# Fitting a minibinder to a Fido domain

How does a small protein settle against a surface that is both oily and positively charged? That is the problem at this site on a Fido domain-containing protein from Nitrosotenuis. Leucines, isoleucines and a valine lie among arginines and lysines, so a binder must cover nonpolar surface while accommodating the charges around it.

Target sequence: MQEIRYIDRQRIIDINKKIIRLWNARHTDRLESVNVGTDRIDGVLQIVVSAGNDLPFENMIIEKAAYLVGGLAWAQAFSGGNKRTAVLSCSLFLSQNGHRLNIPDDENPQLRQLLYDIQEERSEINRQIIEKIILYITKHISVV

Starting binder, 64 residues: MKKKISISELQGMSLEEVEKVLKEVLDPEEGEVIEDIIKEEKEFIDEEDVLNFLLLLLLLGFFD

Here is the predicted structure of the unmutated complex.
Amino acid sequence: MQEIRYIDRQRIIDINKKIIRLWNARHTDRLESVNVGTDRIDGVLQIVVSAGNDLPFENMIIEKAAYLVGGLAWAQAFSGGNKRTAVLSCSLFLSQNGHRLNIPDDENPQLRQLLYDIQEERSEINRQIIEKIILYITKHISVV
Amino acid sequence: MKKKISISELQGMSLEEVEKVLKEVLDPEEGEVIEDIIKEEKEFIDEEDVLNFLLLLLLLGFFD
């Protein structure tokens, strides 16, 4: 229970592939291809491993989840589906660690805006936006 | 799914029930991809987590 289960690079890539497959099934006139910046994914995962290790377990999991979702959105390792990949990866990370992220339909625009905002700063991940993501996750998480 | 059925309406259903609803509202090609995704995810996570993954995937379909 106190051991962290991390999501790996290949799982994240496979999630993006699923998003693109679904996109292509919906938009046969605007097909997208999968293009992967694995170095960018690895950089985010290194940040996640380092994040929150001085906090109590539940706070540590939320801190890591926030850097995972914020970091993947920020890094834009894929040609498309970066925000969706980030959220789904974060959800799976939380599930592997005994938590469930439940996003109400009427609060989806709030998360979308946070991920849009974090993408605007290109030099580094904006900690203040990470803090807002932490609050968002805290509000919408439950123990499984 | 073009928001004809809200995600909140699906959240009370089992995975099997959600699959049946999606077969009625999705184009056949979309339905096939969704069925494949569910089958693939069942290899890694339990059915309740697959349902949550699916609901997020659908909710986020216009999110990017």

Every structure here is a computed model, and every binding outcome is a prediction drawn from such models, not a measurement.

The binder meets the target mainly through its third and fourth helices. Each candidate alters the incumbent, the best design so far, and its substitutions carry forward only if it is predicted to bind better. Substituted residues belong to the binder, and the residues they contact belong to the target.

## Candidate 1

On helix 4, Leu59 rests against Ile103, Asp105 and Asn108, and Phe63 against Val87, Leu111, Arg112 and Leu115. What happens with Leu59→Asn and Phe63→Glu?

Prediction: Binding is essentially unchanged, and the incumbent stays. Both new side chains only graze the target, while binder Phe62 picks up Arg84. This end of the helix seems able to rearrange and compensate.

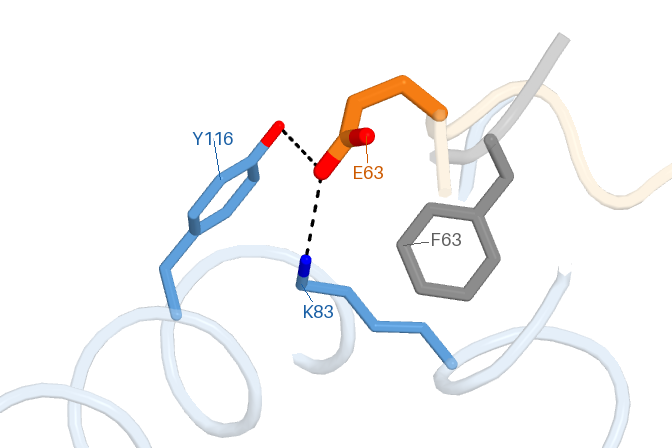
Phe63→Glu near target Lys83 and Tyr116, with the old binder overlaid on the new pose; old side chains are gray, new ones orange and target residues blue. The close-ups each come from a single predicted structure, whose polar contacts are dashed; the text counts only contacts that most of the models share.

## Candidate 2

Glu41 on helix 3 forms salt bridges with Arg11 and Lys18, loop residue Ile45 brushes Arg11 and Leu92, and Glu48 on helix 4 pairs with Arg100. How do Glu41→Lys, Ile45→Ala and Glu48→Asp fare?

Prediction: They bring a large predicted loss. Lys41 finds no stable partner, Ala45 grazes Ser95, and the shorter Asp48 hardly reaches Arg100. Reversing a charge beside two positive residues is a likely cause, though not an isolated one.

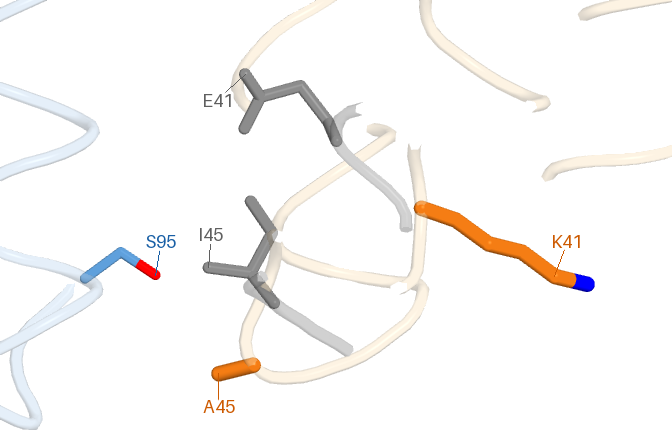
Glu41→Lys and Ile45→Ala with target Ser95, the old binder overlaid.

## Candidate 3

Met1 skims Arg26, Glu40 on helix 3 pairs with Lys18 and Arg21, and Asp49 on helix 4 pairs with Arg100. What follows from Met1→Thr, Glu40→Val and Asp49→Glu?

Prediction: The combination is predicted to weaken binding. Glu49 keeps its salt bridge and adds a hydrogen bond to Ser95, but Thr1 and Val40 make no lasting contact. Binder Glu41 also releases Lys18, so lost charge pairing probably outweighs the additions.

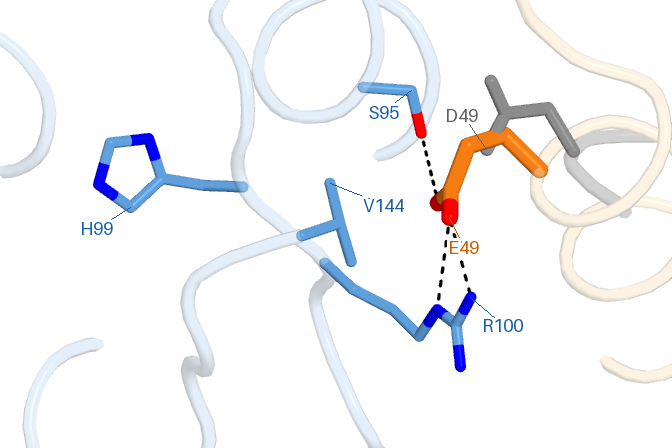
Asp49→Glu among target Ser95, His99, Arg100 and Val144.

## Candidate 4

Asn52 on helix 4 lies against Arg100 and hydrogen-bonds to Ser91 and the backbone of Leu101. Further along, Leu57 contacts Leu22 and Leu88. What do Asn52→Glu and Leu57→Tyr do?

Prediction: The pair is predicted to destabilize the complex severely. Glu52 keeps Ser91 and Arg100 but loses the backbone bond, perhaps because a carboxylate cannot donate hydrogen bonds as an amide can. Tyr57 adds Ile19, although its ring may fit this aliphatic patch poorly.

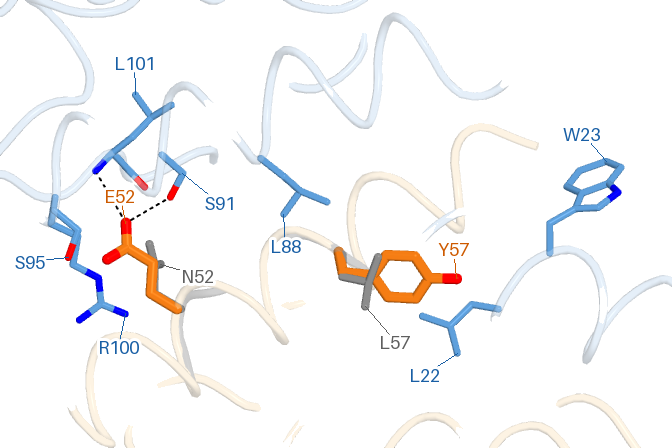
Leu57→Tyr and Asn52→Glu with target Leu22, Leu88, Ser91, Arg100 and Leu101.

## Candidate 5

Asn52 has its two hydrogen bonds, whereas Gly61, late in helix 4, only skirts Arg26 and Arg84. What comes of Asn52→Trp with Gly61→Trp?

Prediction: This candidate underperforms in silico. Trp61 gains contact with Leu22 and Arg26. Trp52 lies against Arg100 and Asn102 without either hydrogen bond, and binder Glu48 loses its salt bridge. Added surface apparently fails to repay those polar interactions.

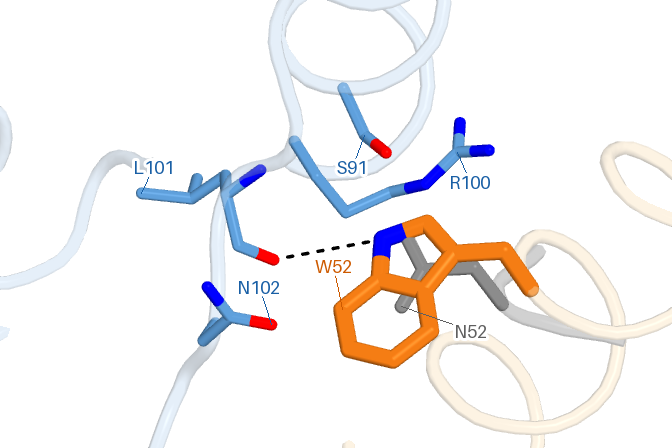
Asn52→Trp beside target Ser91, Arg100, Leu101 and Asn102.

## Candidate 6

Phe63 covers the patch around Val87 and Leu115. Terminal Asp64 pairs with Lys83 and Arg84 and hydrogen-bonds to the backbone of Gly81 and Asn82. Do Phe63→Lys and Asp64→Asn change matters?

Prediction: There is no appreciable predicted change, so the incumbent remains. Both new residues merely brush Arg112. The vanished contacts would suggest a cost, and they do not explain the tie; the tail may simply be loosely held.

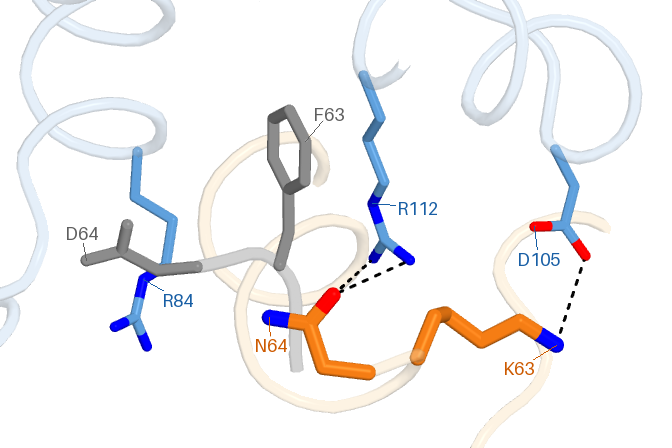
Phe63→Lys and Asp64→Asn near target Arg84, Asp105 and Arg112, the old binder overlaid.

## Candidate 7

On helix 3, Glu30 lies against Ala25 and pairs with Arg26, while Ile37 leans on Lys18. Asp49 pairs with Arg100. Where do Glu30→Leu, Ile37→Glu and Asp49→Asn lead?

Prediction: Binding is predicted to weaken sharply, and no reliable bound arrangement emerges. Removing two acids that face arginines is a plausible cause, as is losing the packing of Ile37, but without a trustworthy structure neither can be confirmed.

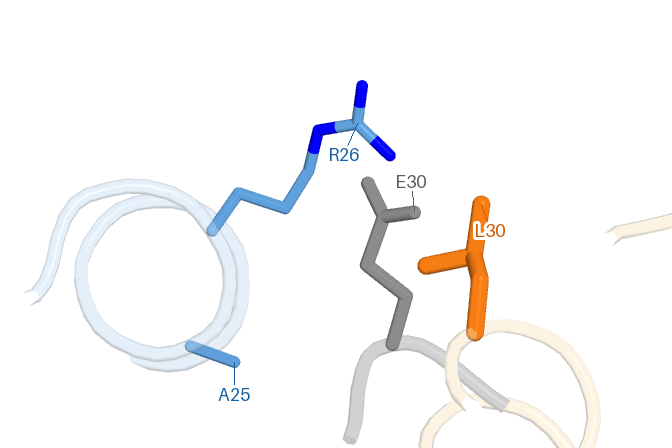
Glu30→Leu with target Ala25 and Arg26.

## Candidate 8

Glu41 bridges Arg11 and Lys18, and Leu60 on helix 4 sits against Arg84 and Val87. How does the complex respond to Glu41→Met and Leu60→Val?

Prediction: The result is a predicted loss. Val60 keeps both neighbors, but Met41 only grazes Lys18 and Leu92, and binder Glu40 loses its bridge to Arg21. The missing charge is the more visible explanation, though valine also suits a helix less well than leucine.

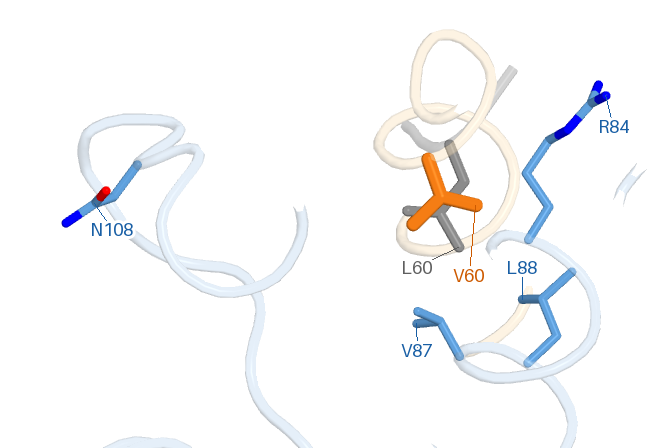
Leu60→Val among target Arg84, Val87, Leu88 and Asn108.

## Candidate 9

Phe53, within helix 4, nestles against Ile15, Leu88 and Leu92, while Leu58 has only a glancing contact with Arg26. What should we expect of Phe53→Lys and Leu58→Phe?

Prediction: The candidate is predicted to bind far worse, and its placement on the target is uncertain. Lysine at 53 would bring a charge into a nonpolar cluster with little to replace its surrounding water, making it the likelier culprit.

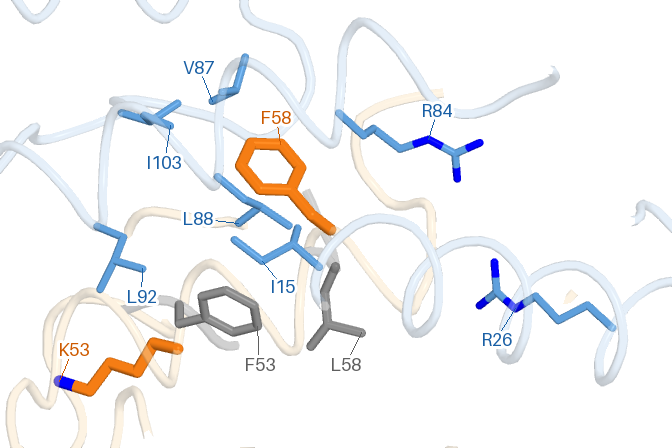
Phe53→Lys and Leu58→Phe with target Ile15, Arg26, Leu88 and Leu92.

## Candidate 10

Glu30 pairs with Arg26, Leu56 on helix 4 contacts Leu88 and Ile103, and Leu60 contacts Arg84 and Val87. What is the effect of Glu30→Phe, Leu56→Arg and Leu60→Met?

Prediction: A steep predicted loss follows, with no dependable model of the complex. Arg56 would put a charge against nonpolar side chains, and Phe30 cannot form a salt bridge. Either could be responsible, and the share of Met60 is unknown.

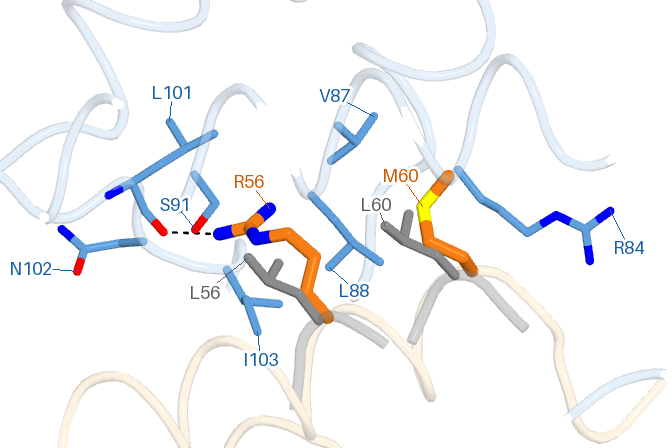
Leu56→Arg and Leu60→Met with target Arg84, Val87, Leu88 and Ile103.

## Candidate 11

Glu40 pairs with Lys18 and Arg21, and Phe63 lies on the patch that includes Val87 and Arg112. How do Glu40→Trp and Phe63→Glu perform together?

Prediction: They underperform badly in silico. Trp40 still lies against Lys18 but forms no salt bridges, and Glu63 skims Arg84 and Arg112. Since Glu63 was tolerated in candidate 1, suspicion falls on position 40, although the accompanying substitutions differ.

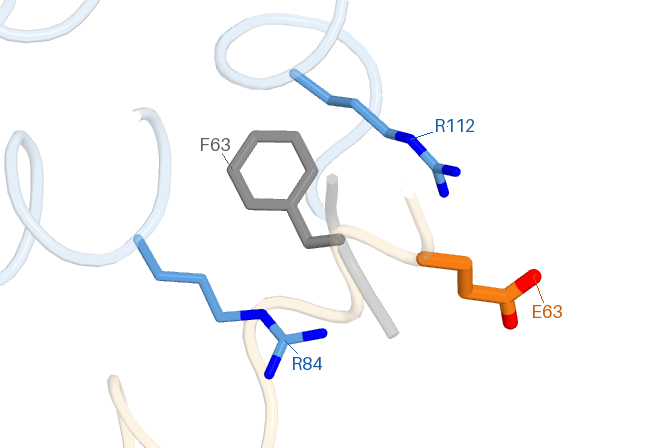
Phe63→Glu near target Arg84 and Arg112, the old binder overlaid.

## Candidate 12

The binder's Gln11, on helix 1, lightly touches Ile103, while Glu40 holds its two salt bridges. What about Gln11→Tyr with Glu40→Asn?

Prediction: The complex is predicted to be greatly destabilized, and no credible pose results. Asparagine is polar but short and uncharged. Together with the valine and tryptophan results, this suggests that position 40 needs its negative charge, though Tyr11 may contribute.

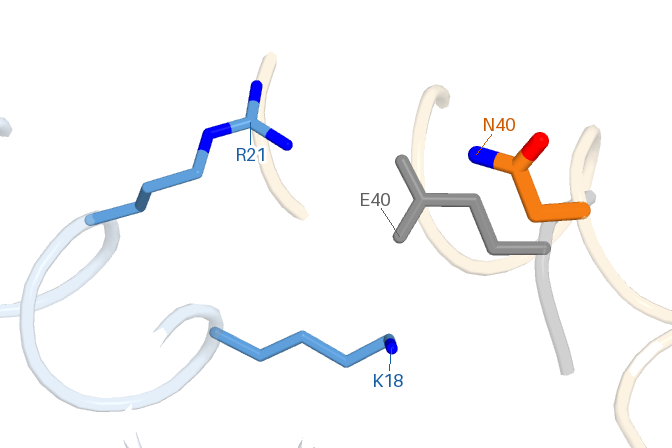
Glu40→Asn with target Lys18 and Arg21.

## Candidate 13

Glu41 engages Arg11 and Lys18, and Ile45 sits at the edge of Arg11 and Leu92. What happens when Glu41→Ile accompanies Ile45→Asp?

Prediction: Predicted binding falls heavily, and the binder's position is left unresolved. An acid in the loop does not appear to stand in for the one on helix 3. Lysine, methionine and isoleucine at 41 have all accompanied losses, which points to the value of its salt bridges.

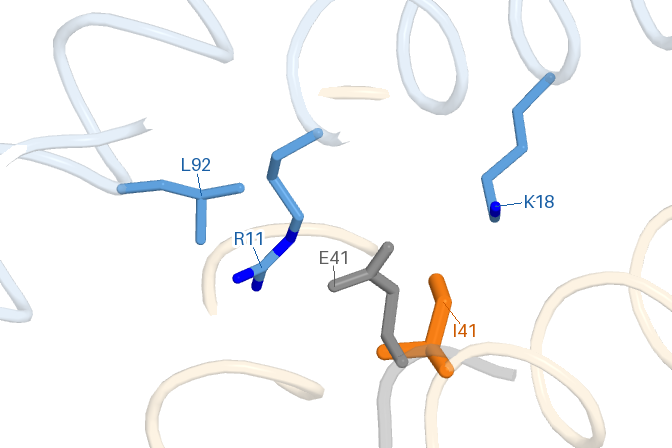
Glu41→Ile with target Arg11, Lys18 and Leu92.

## Candidate 14

Phe44, at the end of helix 3, rests on Arg11. Asn52 contacts Arg100 and hydrogen-bonds to Ser91 and the Leu101 backbone. What do Phe44→Gln and Asn52→Gln bring?

Prediction: They are predicted to strengthen binding, and this candidate becomes the incumbent. Gln44 only brushes Arg11 and Lys18. Gln52 gives up Ser91 but keeps Arg100 and the backbone bond that glutamate and tryptophan lost, suggesting that an amide suits this spot. Binder Phe63 adds a backbone hydrogen bond with Arg112. Neither substitution can be credited alone.

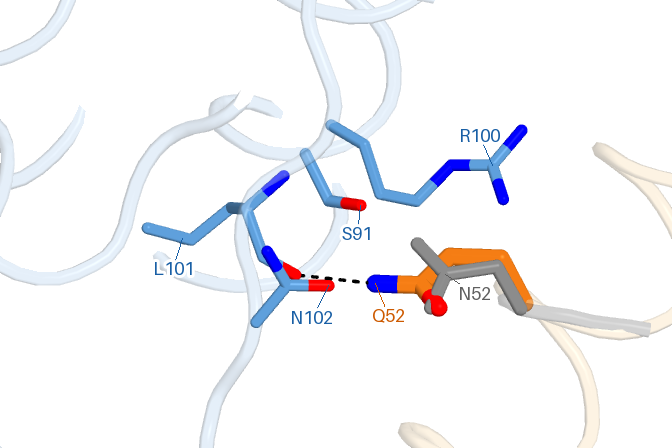
Asn52→Gln beside target Ser91, Arg100, Leu101 and Asn102.

## Candidate 15

In the new incumbent, Glu29 on helix 3 touches Ala25, and Asp64 pairs with Arg84. What is the verdict on Glu29→Lys and Asp64→Ser?

Prediction: Predicted binding stays about level, and neither substitution is kept. Lys29 grazes Ala25, Ser64 grazes Arg112, and binder Phe63 leaves Val87. As in candidate 6, the terminal acid looks dispensable.

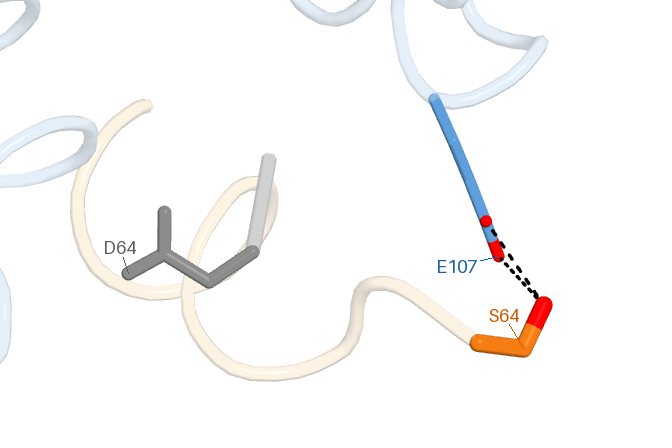
Asp64→Ser with target Glu107, the old binder overlaid.

## Candidate 16

Ile45 remains at the margin of Arg11 and Leu92, while Leu60 now contacts Arg84, Val87 and Leu88. How do Ile45→Trp and Leu60→Ala turn out?

Prediction: This pair is predicted to bind much worse. Trp45 reaches Leu92 and Gln96, but Ala60 has no persistent contact, and binder Phe63 loses its backbone bond with Arg112. A methyl group probably cannot fill the space that leucine occupies.

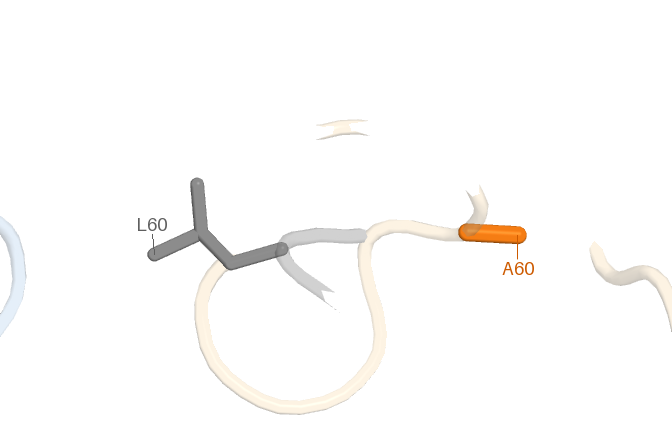
Leu60→Ala, the old binder overlaid, with no target residue close enough to be drawn.

## Candidate 17

On helix 4, Leu57 now contacts Ile19 and Leu22, and Leu59 contacts Ile103 and Asn108. What follows from Leu57→Ile and Leu59→Phe?

Prediction: A predicted gain makes this the incumbent. Ile57 touches Lys18, Ile19, Leu22 and Leu88, and Phe59 lies against Asp106. Binder Ile7 also reaches Asp106, while binder Phe63 leaves Val87 and Arg112. Isoleucine's compact, branched shape may fit the patch better, although the two substitutions are not tested apart.

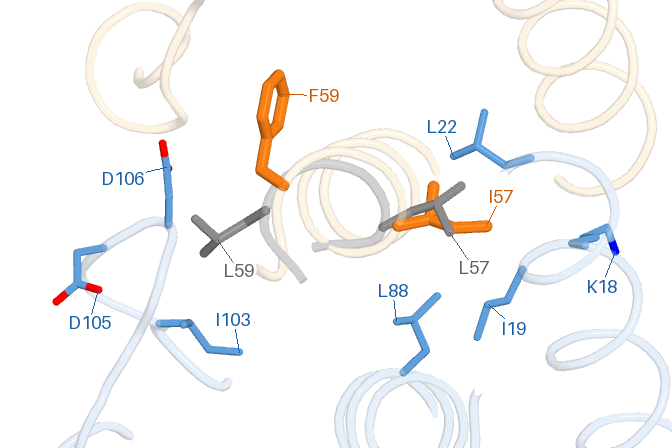
Leu57→Ile and Leu59→Phe with target Lys18, Ile19, Leu22, Leu88, Ile103 and Asp106.

## Candidate 18

Asp36 on helix 3 makes slight contact with Arg21, and Ile57 sits among Lys18, Ile19, Leu22 and Leu88. What do Asp36→Leu and Ile57→Met do?

Prediction: The candidate underperforms the incumbent in silico. Leu36 stays marginal, Met57 loses Ile19, and binder Asp49 loses its bridge to Arg100. Flexible methionine may fill the patch less snugly, and removing an acid near Arg21 may add to the cost.

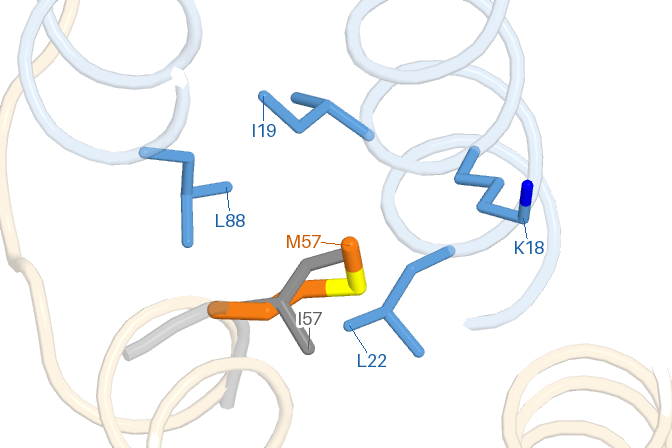
Ile57→Met among target Lys18, Ile19, Leu22 and Leu88.

## Candidate 19

Gln44 brushes Arg11 and Lys18. Gly61 now shares a backbone hydrogen bond with Asp106, and Asp64 bonds to the backbone of Gly81, Asn82 and Lys83. What comes of Gln44→Lys, Gly61→His and Asp64→Phe?

Prediction: The trio is predicted to stabilize the complex and is carried forward. The pose shifts. Lys44 pairs with Asp14, despite nearby like charges on Arg11 and Lys18. His61 contacts Leu22 and Arg26, as Trp61 did in a losing candidate, so that contact is no guarantee. Phe64 lies against Lys83, Arg84, Val87 and Arg112, and its backbone hydrogen-bonds with Arg112. Its ring may profit from the hydrocarbon stems of those basic side chains, but the credit cannot be divided.

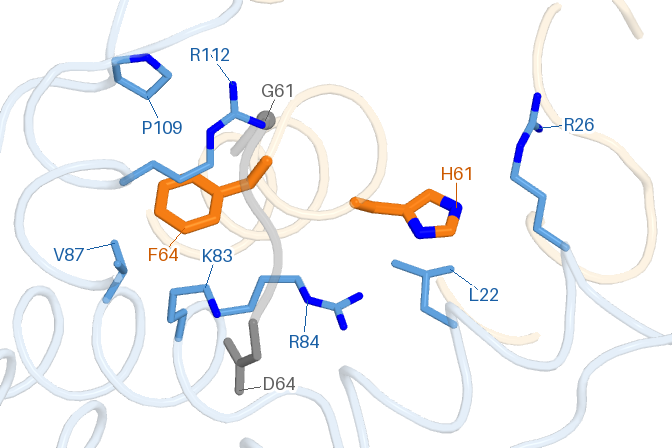
Asp64→Phe and Gly61→His with target Leu22, Arg26, Lys83, Arg84, Val87 and Arg112, the old binder overlaid.

## What does this target want?

Candidate 19 is the best design overall and is predicted, with a confidently modeled interface, to bind far better than the start. It carries Phe44→Lys, Asn52→Gln, Leu57→Ile, Leu59→Phe, Gly61→His and Asp64→Phe.

Final sequence: MKKKISISELQGMSLEEVEKVLKEVLDPEEGEVIEDIIKEEKEKIDEEDVLQFLLLILFLHFFF

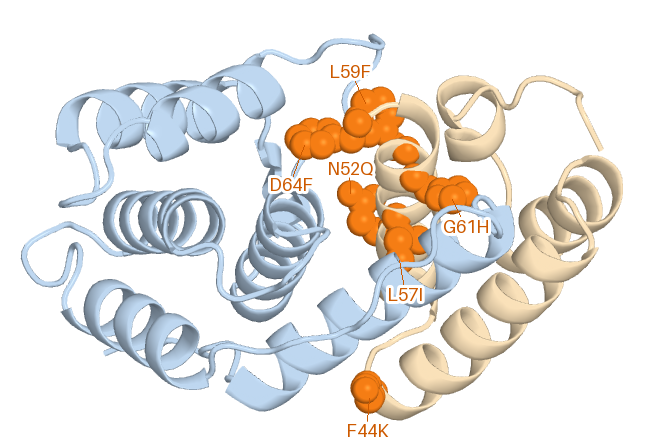
The final complex, with the target pale blue, the binder pale orange and the side chains that differ from the start as orange spheres.

The predictions favor an acidic face on binder helix 3, above all Glu40 and Glu41 opposite target Arg11, Lys18 and Arg21. Binder Glu30 and Asp49 pair with target Arg26 and Arg100, with less direct evidence of their importance.

On helix 4, they favor a nonpolar stripe of Phe53, Leu56, Ile57 and Leu60 over target Ile19, Val87, Leu88, Leu92 and Ile103, and an amide at binder position 52 that reaches the backbone of target Leu101. Binder positions 59, 63 and 64 appear more forgiving, although the best design has rings at 59, 61 and 64, along with a lysine at 44 facing target Asp14.

With the caution that substitutions always come in groups here, the predictions argue against removing the acids at 40 and 41, putting charges at 53 or 56, shrinking the side chain at 60, using tyrosine or methionine at 57, and giving up the backbone hydrogen bond from 52.